The binder covered a mostly helical surface on its target, the middle component of a three-component ABC system from Bacteroidales. Nonpolar and charged side chains shared this surface, which extended onto a strand and neighboring loops. The binder was a 69-residue minibinder that met it with two helices.

Target sequence: MSKIIQYTHAIYNNPFVLTQLILSFYKNYKGEYNDILLSYLIFPLTLHTPSCENIKGANSRSRLVKLTDDKDSIAGLPDRVAVYKDLTNLCLQYAIDNELIEIVDMRVKVKVCSSIQTSPDLKKSIKAASKLSILFGTLDVVSIYKLLGIKQL

Starting binder sequence: SKFEKRLKKLWKEFFEALEEFLEFLMSDDDGDIDLEEYEELKKQIKEAEKEFRKFLKNMKKKEEKLEED

Here is the predicted structure of the unmutated complex.
Amino acid sequence: MSKIIQYTHAIYNNPFVLTQLILSFYKNYKGEYNDILLSYLIFPLTLHTPSCENIKGANSRSRLVKLTDDKDSIAGLPDRVAVYKDLTNLCLQYAIDNELIEIVDMRVKVKVCSSIQTSPDLKKSIKAASKLSILFGTLDVVSIYKLLGIKQL
Amino acid sequence: SKFEKRLKKLWKEFFEALEEFLEFLMSDDDGDIDLEEYEELKKQIKEAEKEFRKFLKNMKKKEEKLEED
């Protein structure tokens, strides 16, 4: 591992754990045009307790309205997207740099995803990340962002 | 250091391009997008990623040479 990669890992000591949320989402996601842009929604929704619990309750019939109808889940969501932007960038950088994901025509492809031991709290967020793919379903990126009320990062 | 600044710049360009692309996609209220601008923005993101990967590959070669010496 090069010194550049080693410095990246040292700066981002926590990215490995949080990157698991990104991998969990994309592992179960069917794919859509420009879906790398959905990565910015993962931390704001899965690290916020009300939305995390809402998403965990999703089943195969659930739609995004399950989340958007829950005021506690979406309250302050645009602000949380902005707050988590840099952390998402950090985890994307880590994942790309370590070949855990690759980007193909603006779509995220998971290359490596293995189980790791995590805290009970992170297990809940990992489960929510996997189920978030169900709520997004086949909606395109623009529709998802519009329905969530997010115009920018 | 000069090296750290270069790496940060390449990643910054990549993520700024992603953010710019989202803003482009969200700015068109009538649903018609300018396909030339769409493809150009995607090309910019691909070029930024390519430059980052090229930079990292070159730095790995330099580190390997120093360790051999």

All structures and binding effects described here were predicted by computation, and none is an experimental finding. Each candidate carried substitutions in the template, meaning the best design up to that point, and was compared with it. Residues belong to the binder unless marked as the target's.

## Candidate 1

Glu19→Ser/Leu22→Met was predicted to weaken binding. In the first helix, Glu19 had formed a salt bridge with target Lys85, which the short, neutral serine only grazed. Methionine kept Leu22's contact with target Tyr145 but exchanged the target's Leu37 and Leu153 for its Tyr40, Val81 and Lys85. The binder shifted and Glu23 took over the salt bridge, apparently without making up for the losses.

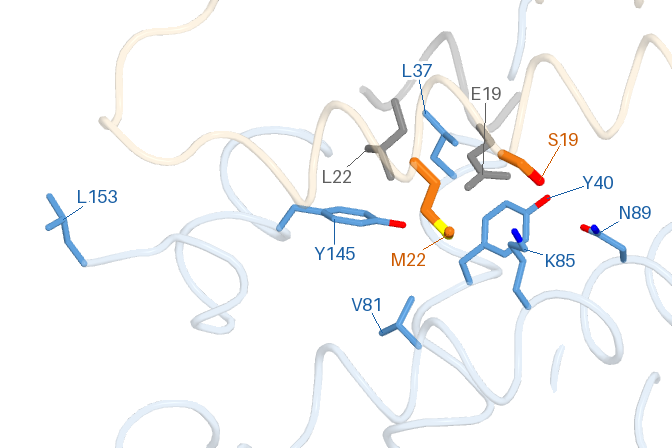
Glu19→Ser/Leu22→Met near target Leu37, Tyr40, Lys85 and Tyr145, with old side chains in gray, new ones in orange and target residues in blue. Dashes in these pictures mark polar contacts in a single prediction; only those that persist from model to model count as bonds in the text.

## Candidate 2

Trp11→Arg/Tyr38→Glu scored far below the template. Trp11 had rested against target Gln93 and Ile96, while Tyr38, in the second helix, had hydrogen-bonded to target Asn34. The candidate could not be placed reliably, so its contacts were unknown. Trading two aromatic rings for flexible, charged chains may have cost both interactions.

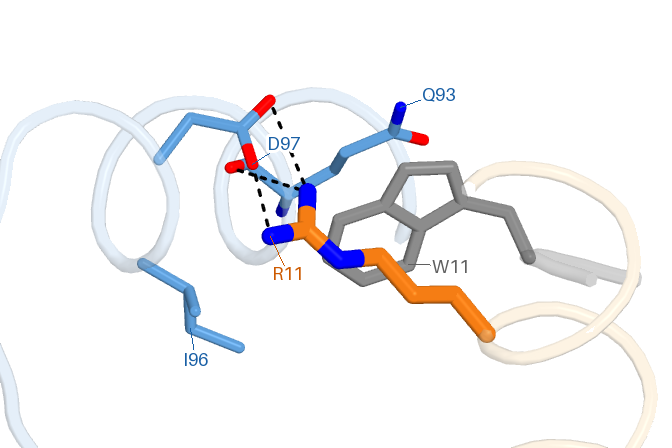
Trp11→Arg with target Gln93, Ile96 and Asp97.

## Candidate 3

With Glu19→Phe/Phe52→Tyr, predicted binding weakened. Phe19 still lay against target Lys85 and Leu153 and also reached target Tyr40, but it could form no salt bridge. In the second helix, Tyr52 met target Ile96, where Phe52 had lacked a steady partner. The added packing seemingly did not repay the loss of the charge pair and of Met26's contact with target Lys151.

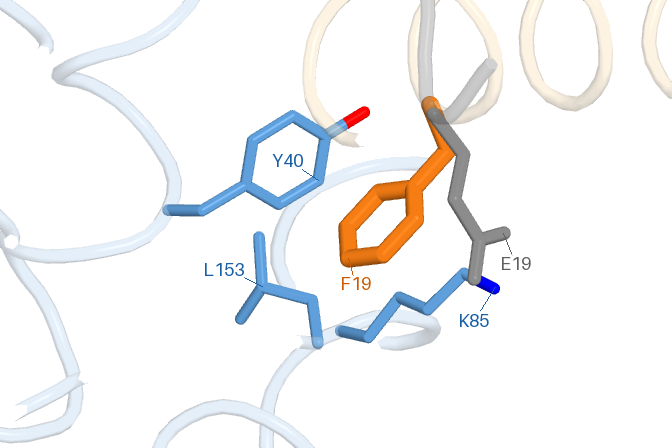
Glu19→Phe beside target Tyr40, Lys85 and Leu153.

## Candidate 4

The first-helix pair Phe21→Met/Met26→Phe scored below the template. Phe21 had spanned target Asn34, Leu37 and Met106, and methionine kept only the last of these. At position 26, phenylalanine gained target Ile150 but gave up target Val142. Although Leu18 picked up target Tyr40, the result suggested that shape mattered even when both side chains stayed hydrophobic.

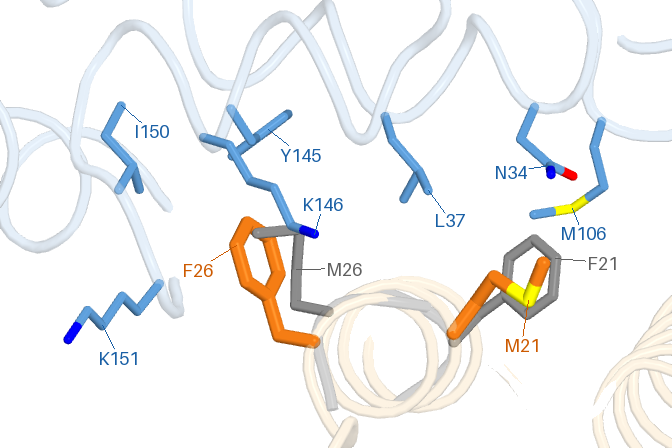
Phe21→Met/Met26→Phe among target Asn34, Leu37, Met106, Tyr145 and Ile150.

## Candidate 5

Phe14→Asp/Lys42→Leu was predicted to weaken binding greatly, and no dependable binding arrangement emerged. Phe14, in the first helix, had only brushed target Ile36, while Lys42, in the second, had formed a salt bridge with target Asp105. Leucine could not replace that charge, and aspartate probably suited the nonpolar surroundings of position 14 poorly.

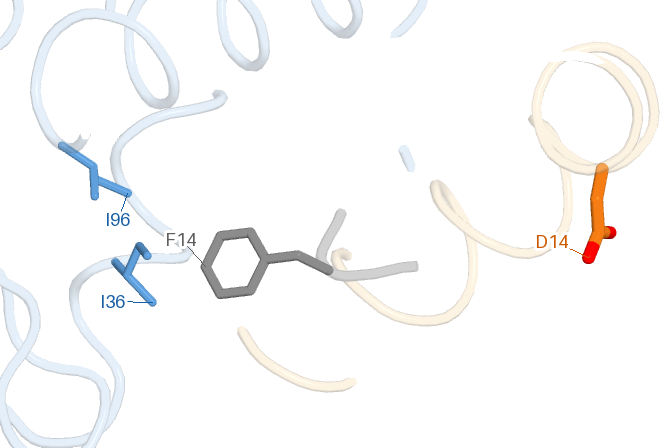
Phe14→Asp laid onto the earlier design's pose, with target Ile36 and Ile96.

## Candidate 6

The candidate carrying Leu18→Val/Leu25→Tyr scored far below the template. Along the first helix, Leu18 had touched target Ile36 and Met106, and Leu25 target Val142. The new complex was too uncertain to interpret. Valine is shorter than leucine and less favorable in a helix, while tyrosine is bulkier, so either could have spoiled the fit.

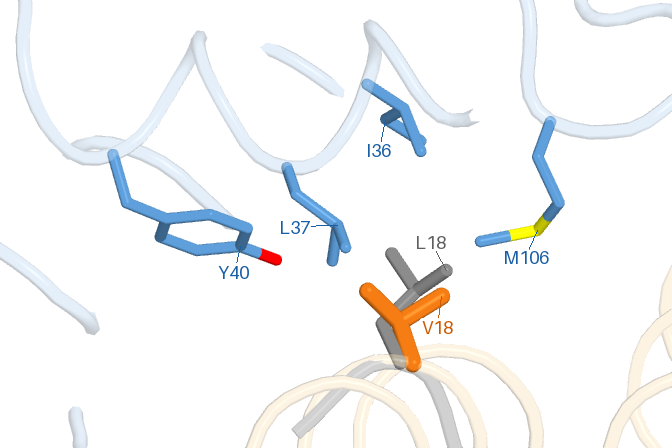
Leu18→Val with target Ile36, Leu37, Tyr40 and Met106.

## Candidate 7

Predicted binding weakened sharply with Leu22→Lys/Leu56→Pro, and the binder's position was left unresolved. Lysine brought a charge to where Leu22 had nestled among target Leu37, Tyr145 and Leu153. Leu56 had scarcely reached target Asp97, but proline lacks the backbone hydrogen that helical bonding requires and may have disrupted the second helix.

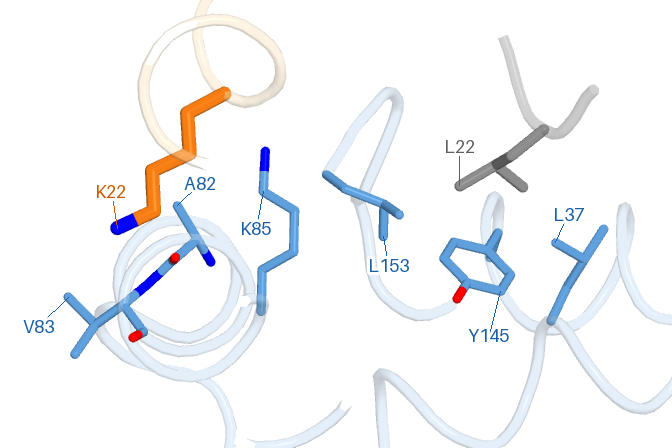
Leu22→Lys superimposed on the earlier design's pose, near target Leu37, Lys85, Tyr145 and Leu153.

## Candidate 8

Leu22→Phe/Leu25→His scored far below the template. One helical turn apart, the two leucines had together covered target Leu37, Val142, Tyr145 and Leu153. No trustworthy placement showed what the replacements did, but rigid rings, one of them polar, plausibly fitted this hydrophobic patch less well.

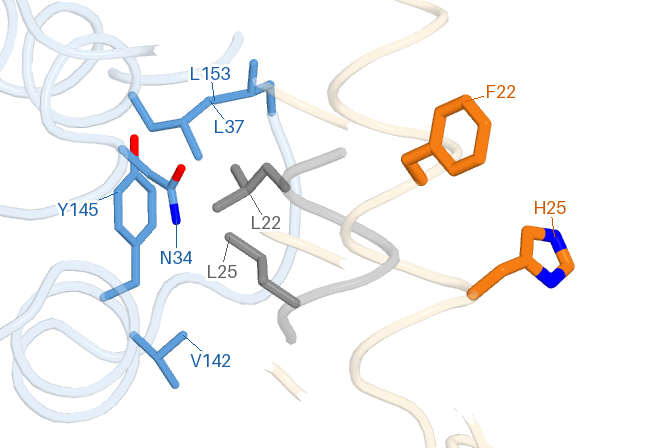
Leu22→Phe/Leu25→His laid onto the earlier design's pose, with target Leu37, Val142, Tyr145 and Leu153.

## Candidate 9

Phe15→Leu/Met26→Tyr was expected to weaken binding substantially. Phe15 had lain across target Asn89, Leu92 and Gln93, and Met26 among target Val142, Tyr145, Lys146 and Lys151. The candidate had no reliable orientation. A smaller side chain at one point on the first helix and a larger, stiffer one at another may have disturbed how it sat.

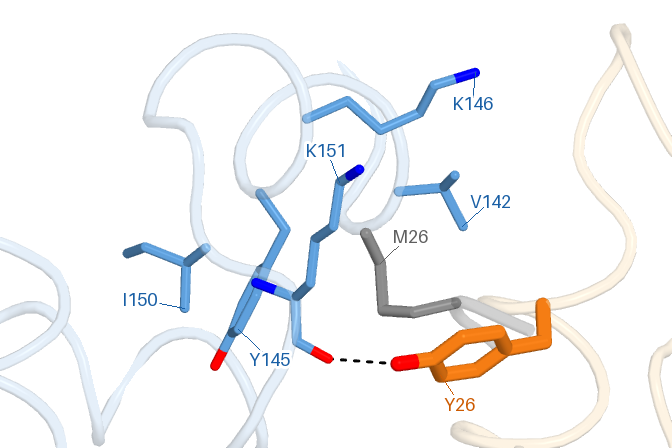
Met26→Tyr beside target Val142, Tyr145, Lys146, Ile150 and Lys151.

## Candidate 10

With Leu18→Asp/Phe52→His, the design scored far below the template and yielded no convincing complex. Aspartate put a charge where Leu18 had met target Ile36 and Met106, and shielding a charge from water is usually costly. Phe52 had made no consistent target contact, although histidine there could have affected the binder's own fold.

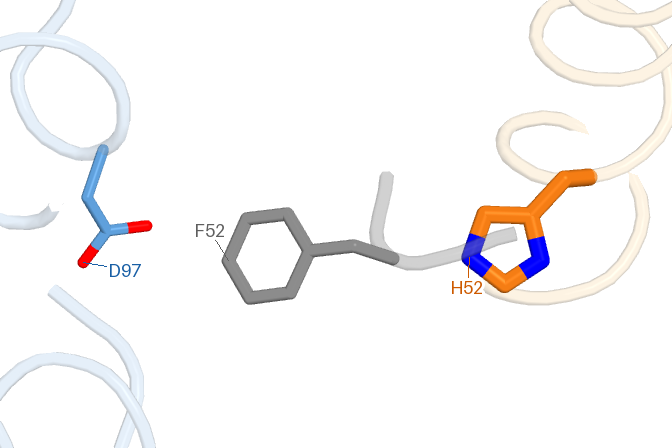
Phe52→His overlaid on the earlier design's pose, with target Asp97.

## Candidate 11

Leu7→Lys/Trp11→Tyr was predicted to strengthen binding. Leu7, early in the first helix, had lacked a steady partner, whereas lysine formed a salt bridge with target Asp97. Tyr11 preserved the ring packing against target Gln93 and Ile96 and added a hydrogen bond to the same aspartate. Elsewhere, Leu18 lost target Met106, and Glu49 gained target Val104 and a hydrogen bond to the backbone of target Asp105, despite their like charges.

Engaging target Asp97 was a plausible source of the gain, though neither substitution was tested alone. Both were carried forward in the new template.

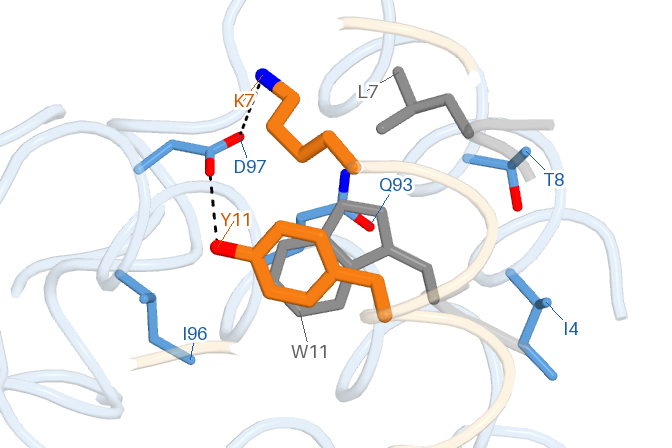
Leu7→Lys/Trp11→Tyr with target Gln93, Ile96 and Asp97.

## Candidate 12

Phe15→Leu/Leu18→Asn scored far below the new template. Leu15 retained target Asn89 but lost target Leu92 and Gln93. Leu18 had by now been touching target Ile36 and Tyr40, and the polar asparagine kept only the tyrosine. Glu19's salt bridge to target Lys85 also disappeared. These losses along the first helix probably outweighed a new contact between Arg53 and target Val104.

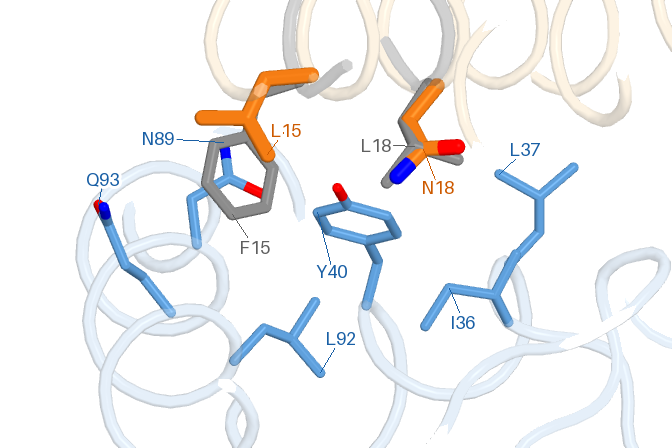
Phe15→Leu/Leu18→Asn among target Ile36, Tyr40, Asn89, Leu92 and Gln93.

## Candidate 13

For Phe14→Asn/Leu25→Ser, the prediction was much weaker binding. In the template, Phe14 had leaned on target Ile36 and Ile103, and Leu25 on target Leu37, Val142 and Tyr145. The candidate's placement was uncertain, but smaller, polar side chains would be expected to cover these hydrophobic patches poorly.

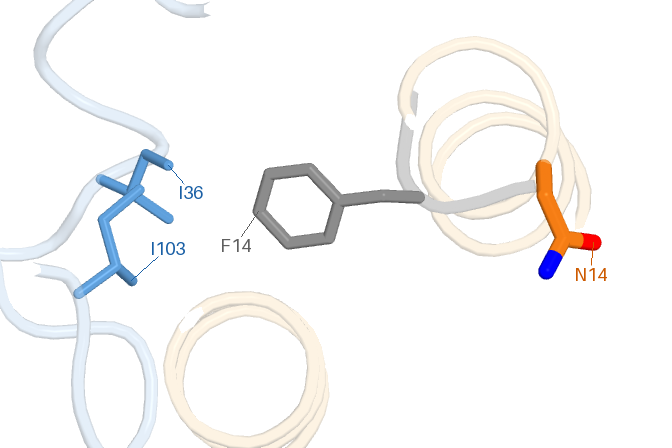
Phe14→Asn laid onto the earlier design's pose, beside target Ile36 and Ile103.

## Candidate 14

Asp30→Glu/Lys46→Tyr scored about level with the template, which was retained. In the loop between the helices, Asp30 had formed a salt bridge with target Lys151, while the longer glutamate found no lasting partner. In the second helix, Tyr46 lay against target Asp105 and Met106, as lysine had. Both positions appeared tolerant, unless opposing effects had cancelled.

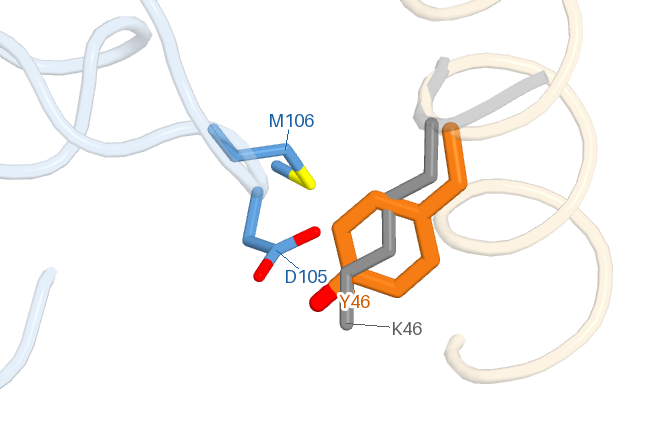
Lys46→Tyr with target Asp105 and Met106.

## Candidate 15

Phe15→His/Leu22→Phe was predicted to weaken binding severely, and the complex could not be modelled with confidence. Histidine offered target Asn89, Leu92 and Gln93 a smaller, more polar ring. Phenylalanine may have crowded Leu22's site among target Tyr40, Val81, Lys85 and Tyr145. That reading also fitted candidate 8, though a second substitution accompanied it each time.

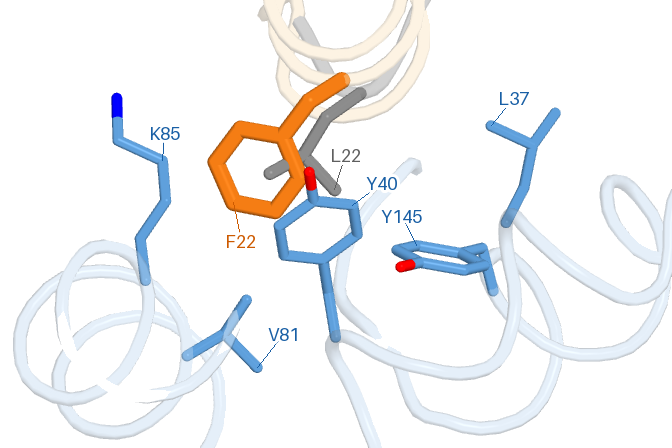
Leu22→Phe among target Leu37, Tyr40, Val81, Lys85 and Tyr145.

## Candidate 16

Phe15→Leu/Arg53→Asn left predicted binding essentially unchanged, and the template stayed. In the second helix, Asn53 preserved arginine's hydrogen bond to the backbone of target Ile103. Leu15 held target Asn89 and Gln93 but lost target Leu92. Also gone were Tyr11's hydrogen bond, Glu19's salt bridge and Met26's contact with target Tyr145, so the contacts did not explain the even result.

Since leucine was tolerated at position 15 here, its partners in candidates 9 and 12, Met26→Tyr and Leu18→Asn, became the likelier causes of those declines.

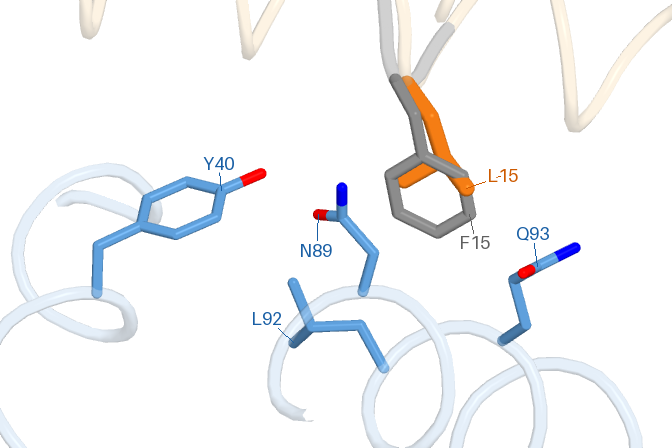
Phe15→Leu beside target Tyr40, Asn89, Leu92 and Gln93.

## Candidate 17

The pair Phe21→Arg/Met26→Leu scored below the template. Arginine kept Phe21's contact with target Met106 but lost target Leu37, a nonpolar partner probably better served by the ring. Met26 had reached target Val81, Tyr145, Ile150 and Gln152, with a backbone-to-backbone hydrogen bond to the glutamine. Leucine lacked that bond and sat against target Val142, Tyr145, Lys146 and Lys151. Asp28 also lost a salt bridge to target Lys151.

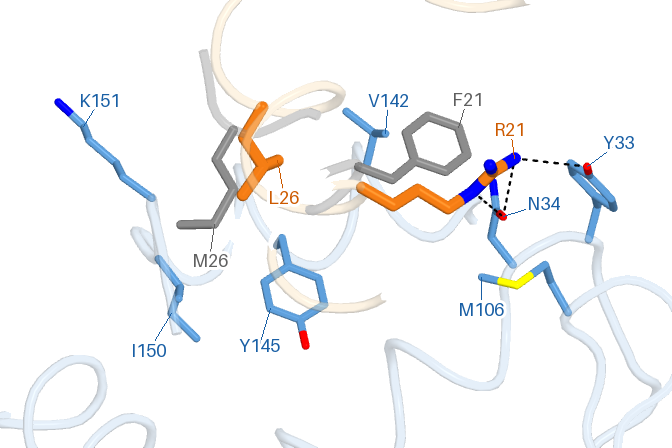
Phe21→Arg/Met26→Leu, with the old binder laid onto the new pose, near target Met106, Val142, Tyr145 and Lys151.

## Candidate 18

Leu18→Ile/Phe52→Met scored above the template. Ile18 kept target Tyr40 but lost target Ile36, as did Phe14, and Met52 only skimmed target Ile96, against which Phe52 had packed. Meanwhile, Tyr38 gained a hydrogen bond to target Asn34 and Arg53 reached target Val104.

The thinner contacts at the substituted positions did not account for the improvement, although the two hydrophobic replacements may have let the helices settle differently. Both passed into the new template.

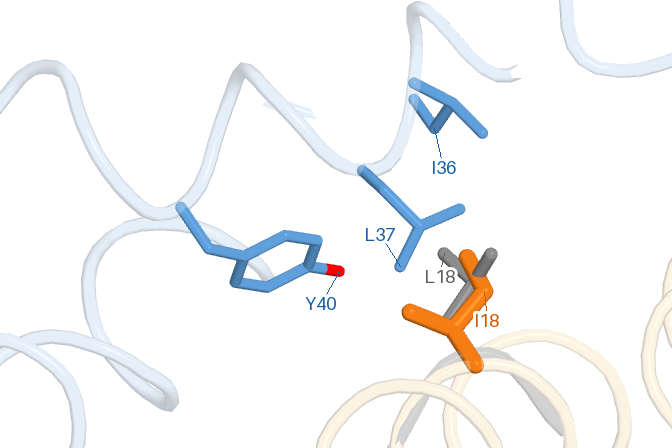
Leu18→Ile with target Ile36, Leu37 and Tyr40.

## Candidate 19

Tyr11→Ile/Asp28→Glu was predicted to weaken binding greatly. Isoleucine touched only target Gln93, giving up tyrosine's packing against target Ile96 and Asp97 and its hydrogen bond. Loop position 28 remained marginally in touch with target Lys151. Farther away, Leu25 lost target Leu37 and Val142, and Tyr38 its bond to target Asn34. The missing aromatic side chain was the likelier cause, and neither substitution was kept.

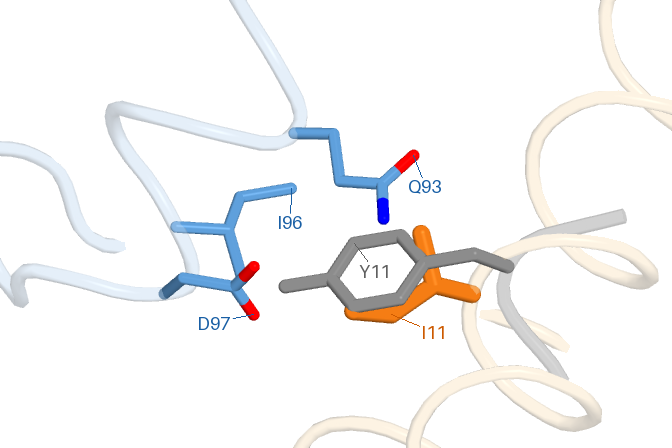
Tyr11→Ile beside target Gln93, Ile96 and Asp97.

## The resulting design

Candidate 18 was the best design overall. Carrying Leu7→Lys/Trp11→Tyr/Leu18→Ile/Phe52→Met, it scored far above the starting binder, and its interface was predicted with confidence.

Final binder sequence: SKFEKRKKKLYKEFFEAIEEFLEFLMSDDDGDIDLEEYEELKKQIKEAEKEMRKFLKNMKKKEEKLEED

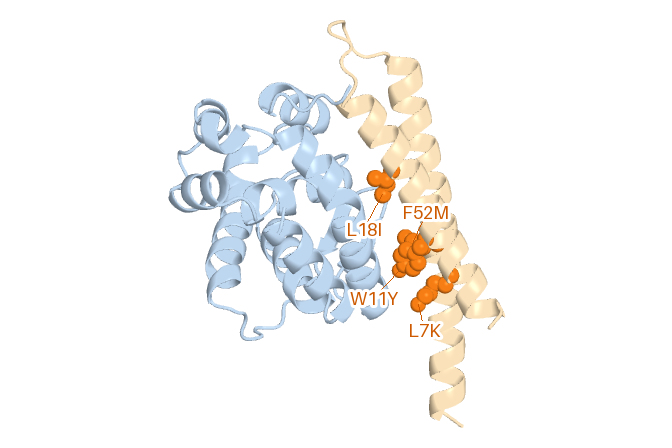
The whole final complex, with the target in pale blue, the binder in pale orange and side chains that differ from the start as orange spheres.

## What the target favored

The predictions favored a closely fitted hydrophobic face on the first helix. Phe14 met target Ile103, Phe15 target Leu92, Ile18 target Tyr40, and Phe21 target Leu37 and Met106, while Leu22, Leu25 and Met26 gathered around target Tyr145. The preferred side chains were aromatic at 14 and 21, branched and aliphatic at 18, 22 and 25, and methionine at 26. Because substitutions came in pairs, each of these preferences remained an inference.

Around that face, the predictions favored complementary polar groups: lysine at 7 and a hydrogen-bonding aromatic ring at 11 for target Asp97, and glutamate at 19 for target Lys85. The second helix added support through Tyr38 at target Asn34, and through Glu49 and Arg53 along the target backbone from Ile103 to Met106. Positions 15, 30, 46, 52 and 53 each accepted a replacement in at least one setting.

The changes to avoid, by these predictions, were charged or small polar residues on the hydrophobic face, rings at 22, 25 or 26, loss of the ring at 11 or 21, and proline within a helix.